The target is ribosome-binding factor A from Thermodesulfobium, and the sequence shown may be one domain of it: MSVKAERLKETIRKELAVLLYELKDVRIKSMVSIMELDMSSDHKNIKVWVSIYGDEKSKEETMKGLVSASRFLRGELARRIGLKYAPQILFAIDNSLERGDKIFEILKKIEH
The starting binder is a minibinder of 74 residues: SRAARRRRRRLLRRIRRVLREMKKVVPDTDENRDLLRQIWELARKQDPDEIRRYVHAVEDVLVRLEARRRRAAQ

Predicted starting complex, target first:
Amino acid sequence: MSVKAERLKETIRKELAVLLYELKDVRIKSMVSIMELDMSSDHKNIKVWVSIYGDEKSKEETMKGLVSASRFLRGELARRIGLKYAPQILFAIDNSLERGDKIFEILKKIEH
Amino acid sequence: SRAARRRRRRLLRRIRRVLREMKKVVPDTDENRDLLRQIWELARKQDPDEIRRYVHAVEDVLVRLEARRRRAAQ
């Protein structure tokens, strides 16, 4: 991946982290962290791997909220960054941080 | 392996840098200083893949705290 593509990917990641924080969907009850962002070479598709802190019910509800917001996030992301195409955004769960549940508790206290 | 040790060192340097930036944006309290120290101690115990995931989680919170501060200034 080129230096330009890596910089764009980082910009998208940062803006998306803010946009996810701004979502008002009541189903989004848990802390969400972006673990990996995979962008297609034509910049038309973005797969966002997220880790979600909480029990399985909270994770399910949060995922439903994220999926429901995908179209809105697509539009907002493209508008804020000035992307030529509004990219399709797909969310996927990354469960690897279950061993690090303590990290989420600490971060929640810091962010609160 | 030698490559894994190098990757681990790079990731630890990265999380230390992110924690330093976070210290600048949170209130300077004993609680926050202790919480940041706990993150560092947790990270030091992990393999490189876990440290990388910690980096992302901490960076996301940093970005959100910075955005919150910008909105409050407006």
Every structure and every binding outcome described here was computed; nothing was measured at the bench.

The first candidate put leucine in place of Ala67, on the binder's third helix. The alanine made one small contact, with the target's Val18. The calculation favored the mutation, a plain predicted gain, and the candidate became the reference. Leu67 still packed against Val18 and now reached the target's Tyr21 as well. The likely reason is size: a larger greasy side chain covers more of this nonpolar patch.

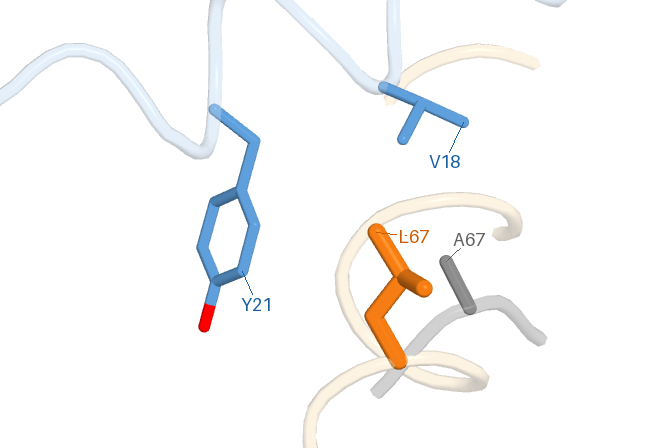
Close-up of leucine in place of Ala67, with the old side chain in gray, the new one in orange, and the target's Val18 and Tyr21 in blue. Dashes in these pictures mark polar contacts in a single prediction; the text goes by what most predictions agree on, which may be fewer bonds.

Two mutations came together in the next candidate: threonine in place of Gln38 on helix 2, and glutamate in place of Arg53 on helix 3. Gln38 lay against the target's Ile106. Arg53 packed on the target's Met35, Ser96 and Leu97 and hydrogen-bonded to Ser96. The pair underperformed the reference by a wide margin in silico, so both were dropped. Thr38 kept its contact with Ile106. Glu53 kept Met35 and Ser96 and gained a salt bridge to the target's Arg99, but sat near the target's Asp94, a like charge. That repulsion may have contributed, though the two mutations were not separated.

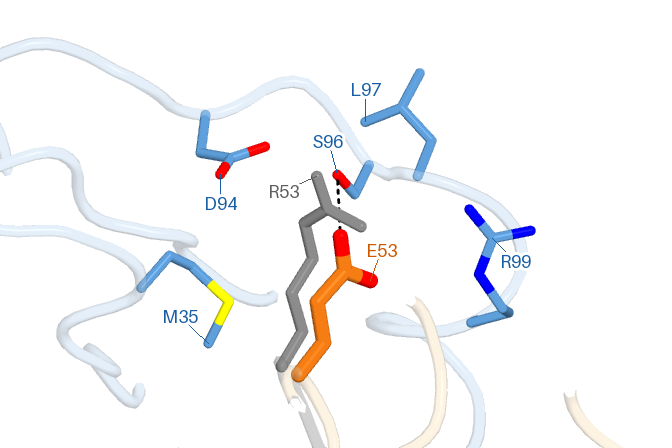
Close-up of glutamate in place of Arg53, with the target's Met35, Asp94, Ser96, Leu97 and Arg99.

Proline in place of Ala57 tested the middle of the third helix, where the alanine lightly touched the target's Ser33, Met35, Phe104 and Leu107. This was expected to be a far weaker binder, and the reference stood. Pro57 packed on Ser33 and Met35, so contact was not what it lacked. Proline has no backbone N–H to give to a helix, and a strained helix is a plausible cause.

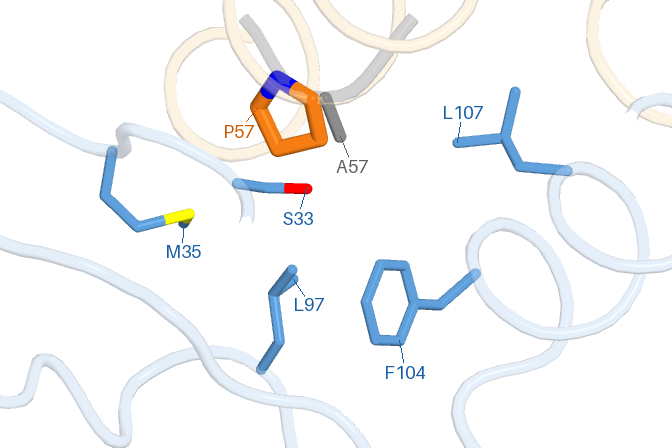
Close-up of proline in place of Ala57, with the target's Ser33, Met35, Leu97, Phe104 and Leu107.

One position earlier on the same helix, isoleucine replaced His56. The histidine packed on the target's Arg13 and Met35, and its side chain hydrogen-bonded to the backbone of Met35. The calculation strongly disfavored the change, and His56 stayed. Ile56 still packed on Met35 but lost both Arg13 and the hydrogen bond. A purely greasy side chain cannot replace that polar contact, which probably accounts for some of the loss.

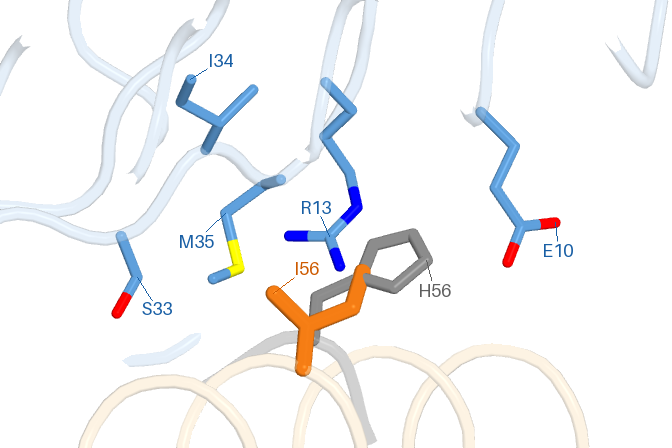
Close-up of isoleucine in place of His56, with the target's Glu10, Arg13, Ser33, Ile34 and Met35.

Helix 1 took two mutations at once: isoleucine in place of Met22, which packed on the target's Ile110, and arginine in place of Lys24, which had no steady contact with the target. Together they outperformed the reference in silico, a plain gain, and both were carried forward. Ile22 only grazed Ile110, and Arg24 still touched nothing steadily. Elsewhere, the binder's Arg53 picked up salt bridges to the target's Glu36 and Asp94. The contacts at the two mutated positions don't explain the gain, and neither mutation can be credited alone.

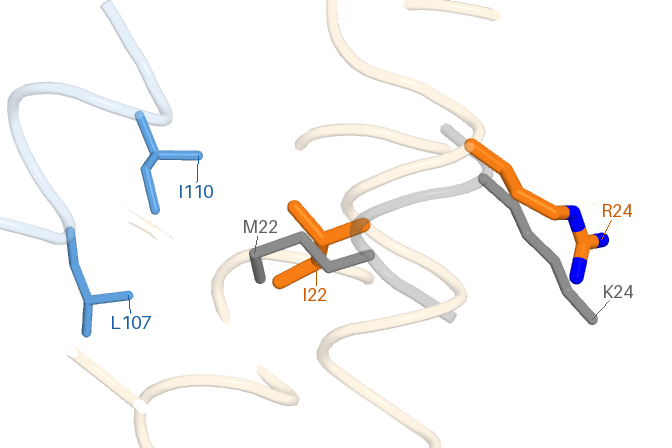
Close-up of the candidate with isoleucine in place of Met22 and arginine in place of Lys24, with the target's Leu107 and Ile110.

Glycine in place of Ala57 removed a single methyl group from the spot lightly touching Ser33, Met35, Phe104 and Leu107 of the target. The result was a large predicted loss, and the alanine was kept. Gly57 retained only a faint touch on Leu107. Losing that small nonpolar contact may matter, and glycine also makes a helix more flexible.

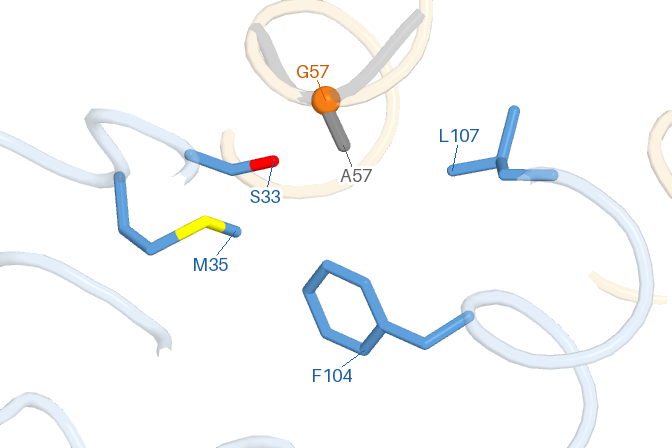
Close-up of glycine in place of Ala57, with the target's Ser33, Met35, Phe104 and Leu107.

Phenylalanine in place of Ala57 went the other way in size, starting from the same light contacts. It too was expected to be a much weaker binder than the reference, and it was set aside. Phe57 packed on six target residues: Ser33, Met35, Ser51, Ile103, Phe104 and Leu107. More contact did not mean a better prediction. The space here probably suits a small side chain, and a bulky ring may fit only at a cost elsewhere.

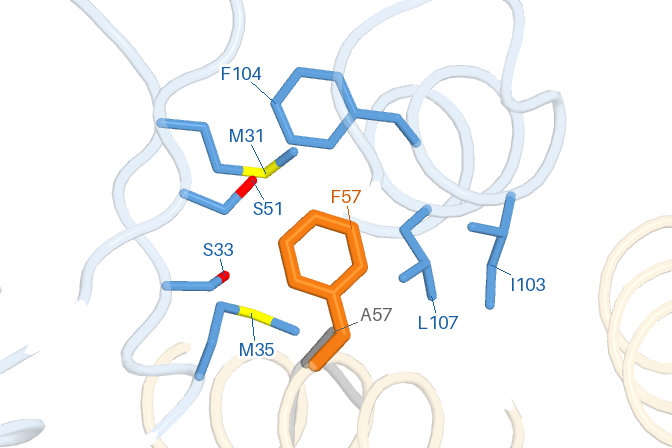
Close-up of phenylalanine in place of Ala57, with the target's Met31, Ser33, Met35, Ser51, Ile103, Phe104 and Leu107.

Asp60, further along helix 3, hydrogen-bonded to the backbone of the target's Ile34. Glutamate in its place kept the charge and lengthened the side chain. The candidate underperformed badly in silico, and the aspartate remained. Glu60 held the hydrogen bond and also packed on the target's Ala17, Ser33 and Ile34. These contacts don't explain so large a loss; the extra length may simply be hard to accommodate.

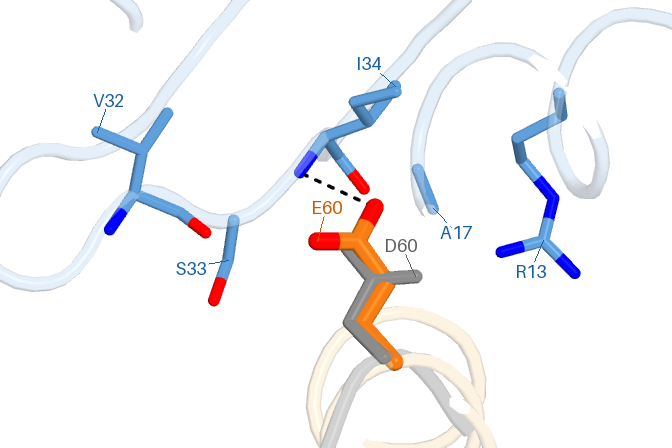
Close-up of glutamate in place of Asp60, with the target's Arg13, Ala17, Val32, Ser33 and Ile34.

Proline in place of Ala57 returned, this time with tyrosine in place of Arg71, near the end of helix 3. Arg71 packed on the target's Tyr21 but lay near Lys24 of the target, a like charge. The calculation disfavored the pair heavily, and neither mutation was kept. Tyr71 stayed on Tyr21 and gained a hydrogen bond to the target's Glu22, while Pro57 again packed on Ser33 and Met35. Since this proline had already brought a large predicted loss alone, it is the likelier culprit; the tyrosine's own effect remains unknown.

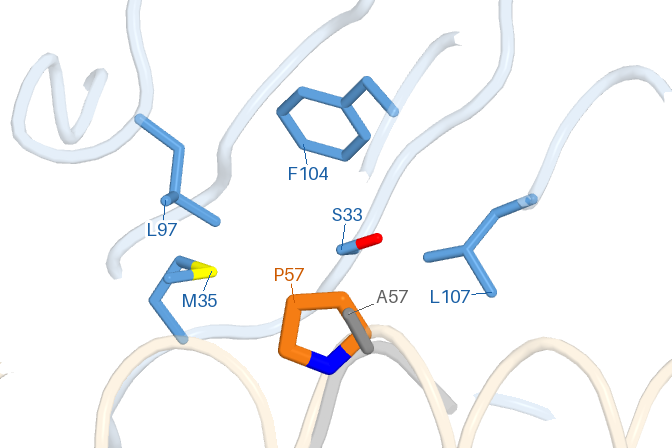
Close-up of proline in place of Ala57, from the candidate that also carried tyrosine in place of Arg71, with the target's Ser33, Met35, Leu97, Phe104 and Leu107.

Methionine in place of Leu67 revisited the residue packed on the target's Val18 and Tyr21. The prediction was essentially level with the reference, so Leu67 stayed. Met67 kept both contacts and added the target's Glu22. Both side chains are sizeable and nonpolar, which probably explains why they were interchangeable here.

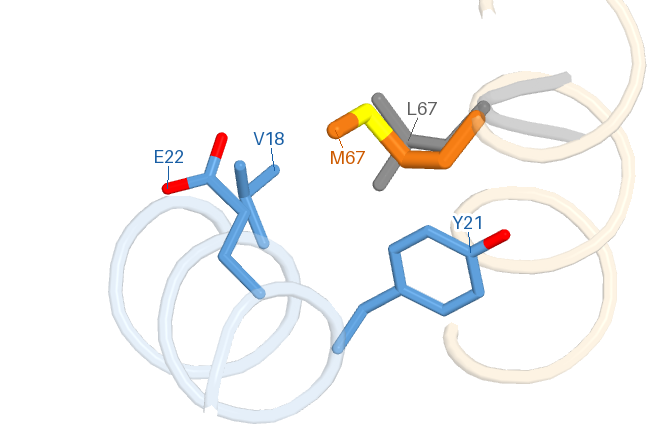
Close-up of methionine in place of Leu67, with the target's Val18, Tyr21 and Glu22.

Lysine in place of Arg53 swapped one positive charge for another. The arginine packed on the target's Met35, Ser96 and Leu97, formed salt bridges with Glu36 and Asp94, and hydrogen-bonded to Ser96. The candidate was favored by the calculation, a plain gain, and became the reference. Lys53 kept the salt bridge to Asp94 and the hydrogen bond to Ser96, and packed on Met35, Glu36 and Leu97, but gave up the salt bridge to Glu36. A positive charge clearly still fits beside these acids; why lysine should beat arginine, the contacts don't show.

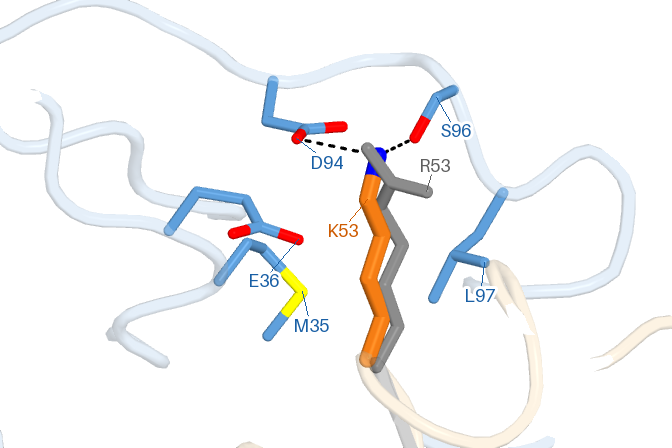
Close-up of lysine in place of Arg53, with the target's Met35, Glu36, Asp94, Ser96 and Leu97.

The next candidate paired histidine in place of Lys53 with aspartate in place of Arg64. Lys53 had the contacts just described. Arg64 packed on the target's Tyr21 and Glu111, formed a salt bridge with Glu111, and hydrogen-bonded to the backbone of Val32. The pair was expected to bind far more weakly, and both were rejected. The model could not place this binder reliably on the target, so there are no new contacts to interpret. Aspartate does reverse the charge that faced Glu111, which may have hurt, but the two effects can't be separated.

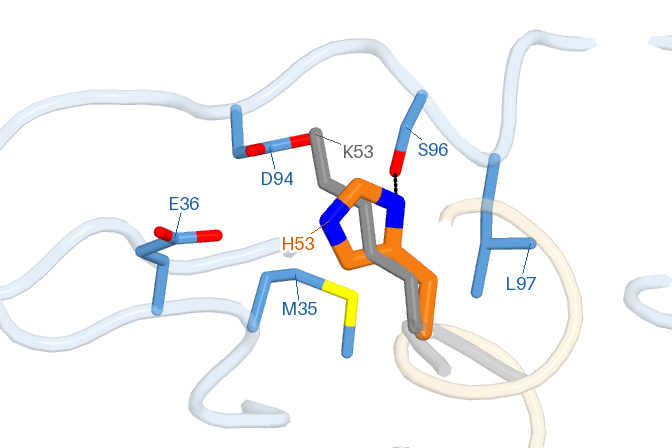
Close-up of histidine in place of Lys53, from the candidate that also carried aspartate in place of Arg64, with the target's Met35, Glu36, Asp94, Ser96 and Leu97.

Isoleucine in place of His56 came back alongside lysine in place of Arg68. His56 still held the target's Arg13 and Met35; Arg68 packed on Tyr21 and Glu111 and hydrogen-bonded to the backbone of Glu111. In silico the pair fell far short of the reference, which was unchanged. Ile56 kept only Met35, and Lys68 merely brushed Tyr21 and Glu111, without the hydrogen bond. Either loss could contribute. The isoleucine had done badly alone, whereas the lysine was never tested by itself.

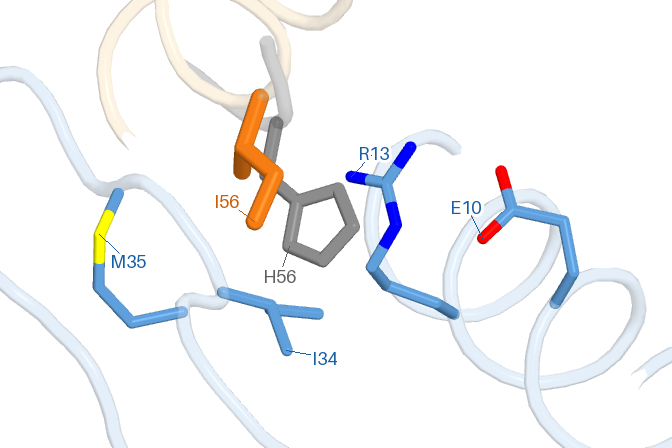
Close-up of isoleucine in place of His56, from the candidate that also carried lysine in place of Arg68, with the target's Glu10, Arg13, Ile34 and Met35.

Another pair joined isoleucine in place of His56 to threonine in place of Glu50, a residue at the start of the helix 3 contacts that packed on the target's Leu97. Again the predicted loss was large, and neither mutation was adopted. Thr50 made only slight contact with Leu97, and Ile56 once more kept Met35 but not Arg13 or the hydrogen bond. The missing polar contact at position 56 is a reasonable suspect, though this candidate alone cannot settle it.

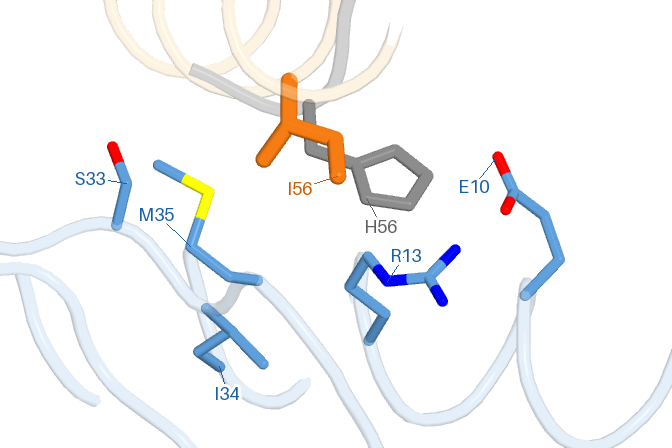
Close-up of isoleucine in place of His56, from the candidate that also carried threonine in place of Glu50, with the target's Glu10, Arg13, Ser33, Ile34 and Met35.

Tyr54 packed on the target's Leu97 and Ile103, and proline was tried in its place. The calculation disfavored it by a wide margin, so the tyrosine stayed. Pro54 touched the same two residues, while contacts from the binder's Arg64 and Leu65 to the target's Glu111 disappeared. As proline fits poorly within a helix, a disturbance of the helix is the likelier explanation.

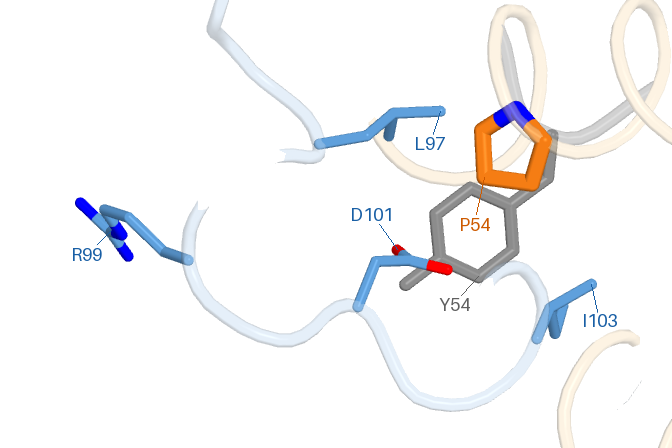
Close-up of proline in place of Tyr54, with the target's Leu97, Arg99, Asp101 and Ile103.

Threonine in place of Glu50 was then tried alone, against the same packing on Leu97. It came out on a par with the reference and was not carried forward. Thr50 only skimmed Leu97, so that contact seems to matter little. This also makes the isoleucine the likelier source of the loss in the earlier pair.

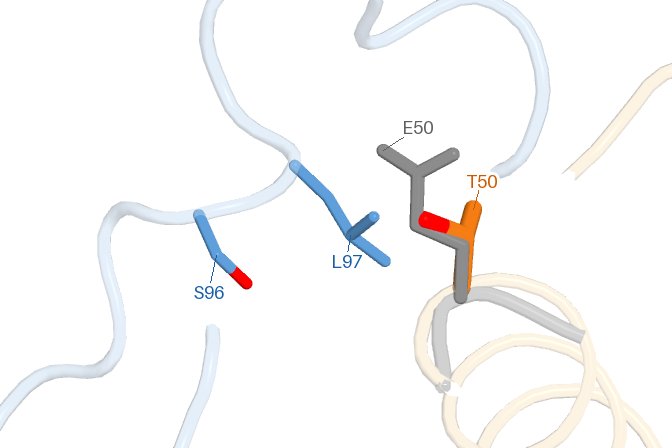
Close-up of threonine in place of Glu50, with the target's Ser96 and Leu97.

Finally, valine replaced His56, which packed on Arg13 and Met35 and hydrogen-bonded to Met35's backbone. This candidate was predicted to be a far weaker binder, and the histidine held its place. Val56 kept Met35 only, just as isoleucine had. Two nonpolar side chains of different size failed alike, which suggests that polarity is what counts here.

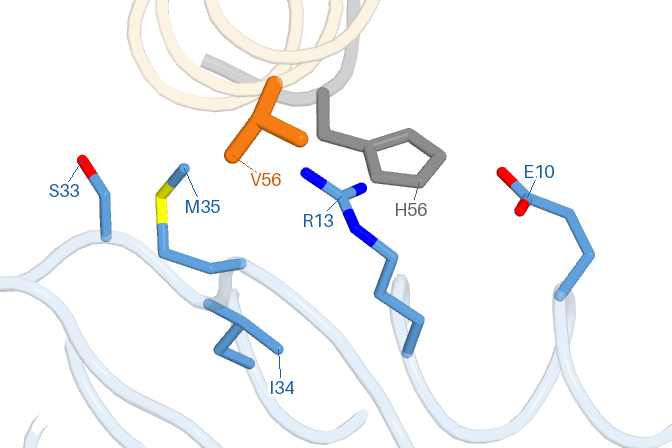
Close-up of valine in place of His56, with the target's Glu10, Arg13, Ser33, Ile34 and Met35.

The best design overall was therefore the reference carrying isoleucine at 22, arginine at 24, lysine at 53 and leucine at 67, and it was predicted to be far better than the starting binder: SRAARRRRRRLLRRIRRVLREIKRVVPDTDENRDLLRQIWELARKQDPDEIRKYVHAVEDVLVRLELRRRRAAQ

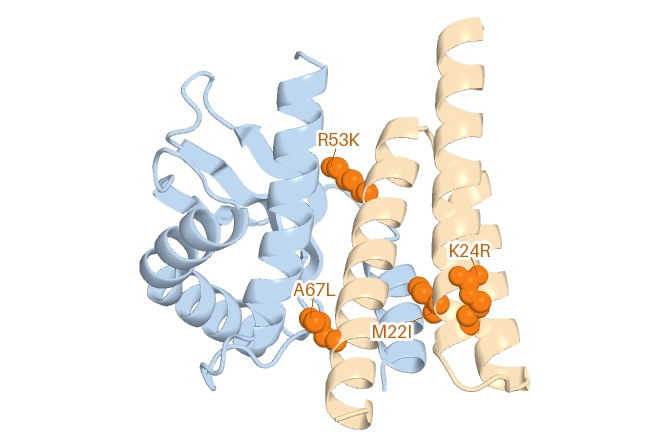
The whole final complex, with the target in pale blue, the binder in pale orange, and the side chains that differ from the start as orange spheres.

For this target, the predictions favor a binder whose third helix carries most of the specific contacts. Position 67 wants a sizeable nonpolar side chain against Val18 and Tyr21: leucine beat alanine, and methionine matched it. Position 56 wants histidine, since isoleucine and valine each lost the contact with Arg13 and the hydrogen bond to Met35's backbone. Position 57 wants alanine; glycine, proline and phenylalanine all fared much worse. Position 60 wants aspartate rather than the longer glutamate. Position 53 suits a positive charge near Glu36 and Asp94, with lysine ahead of arginine; glutamate and histidine did badly there, but only alongside other mutations. Position 50 is tolerant, at least of threonine.

Arg64 and Arg68, close to Glu111, look worth keeping, though each was changed only as part of a pair. On helix 2, Leu35, Leu36, Ile39 and Leu42 lie along the target's 102–110 helix and supply the nonpolar contact there, but none was tested. The things to avoid are proline within helix 3, bulk at position 57, and purely greasy side chains at position 56. Added contacts alone are a poor guide: phenylalanine at 57 and glutamate at 60 both touched more of the target and were still predicted to bind far less well.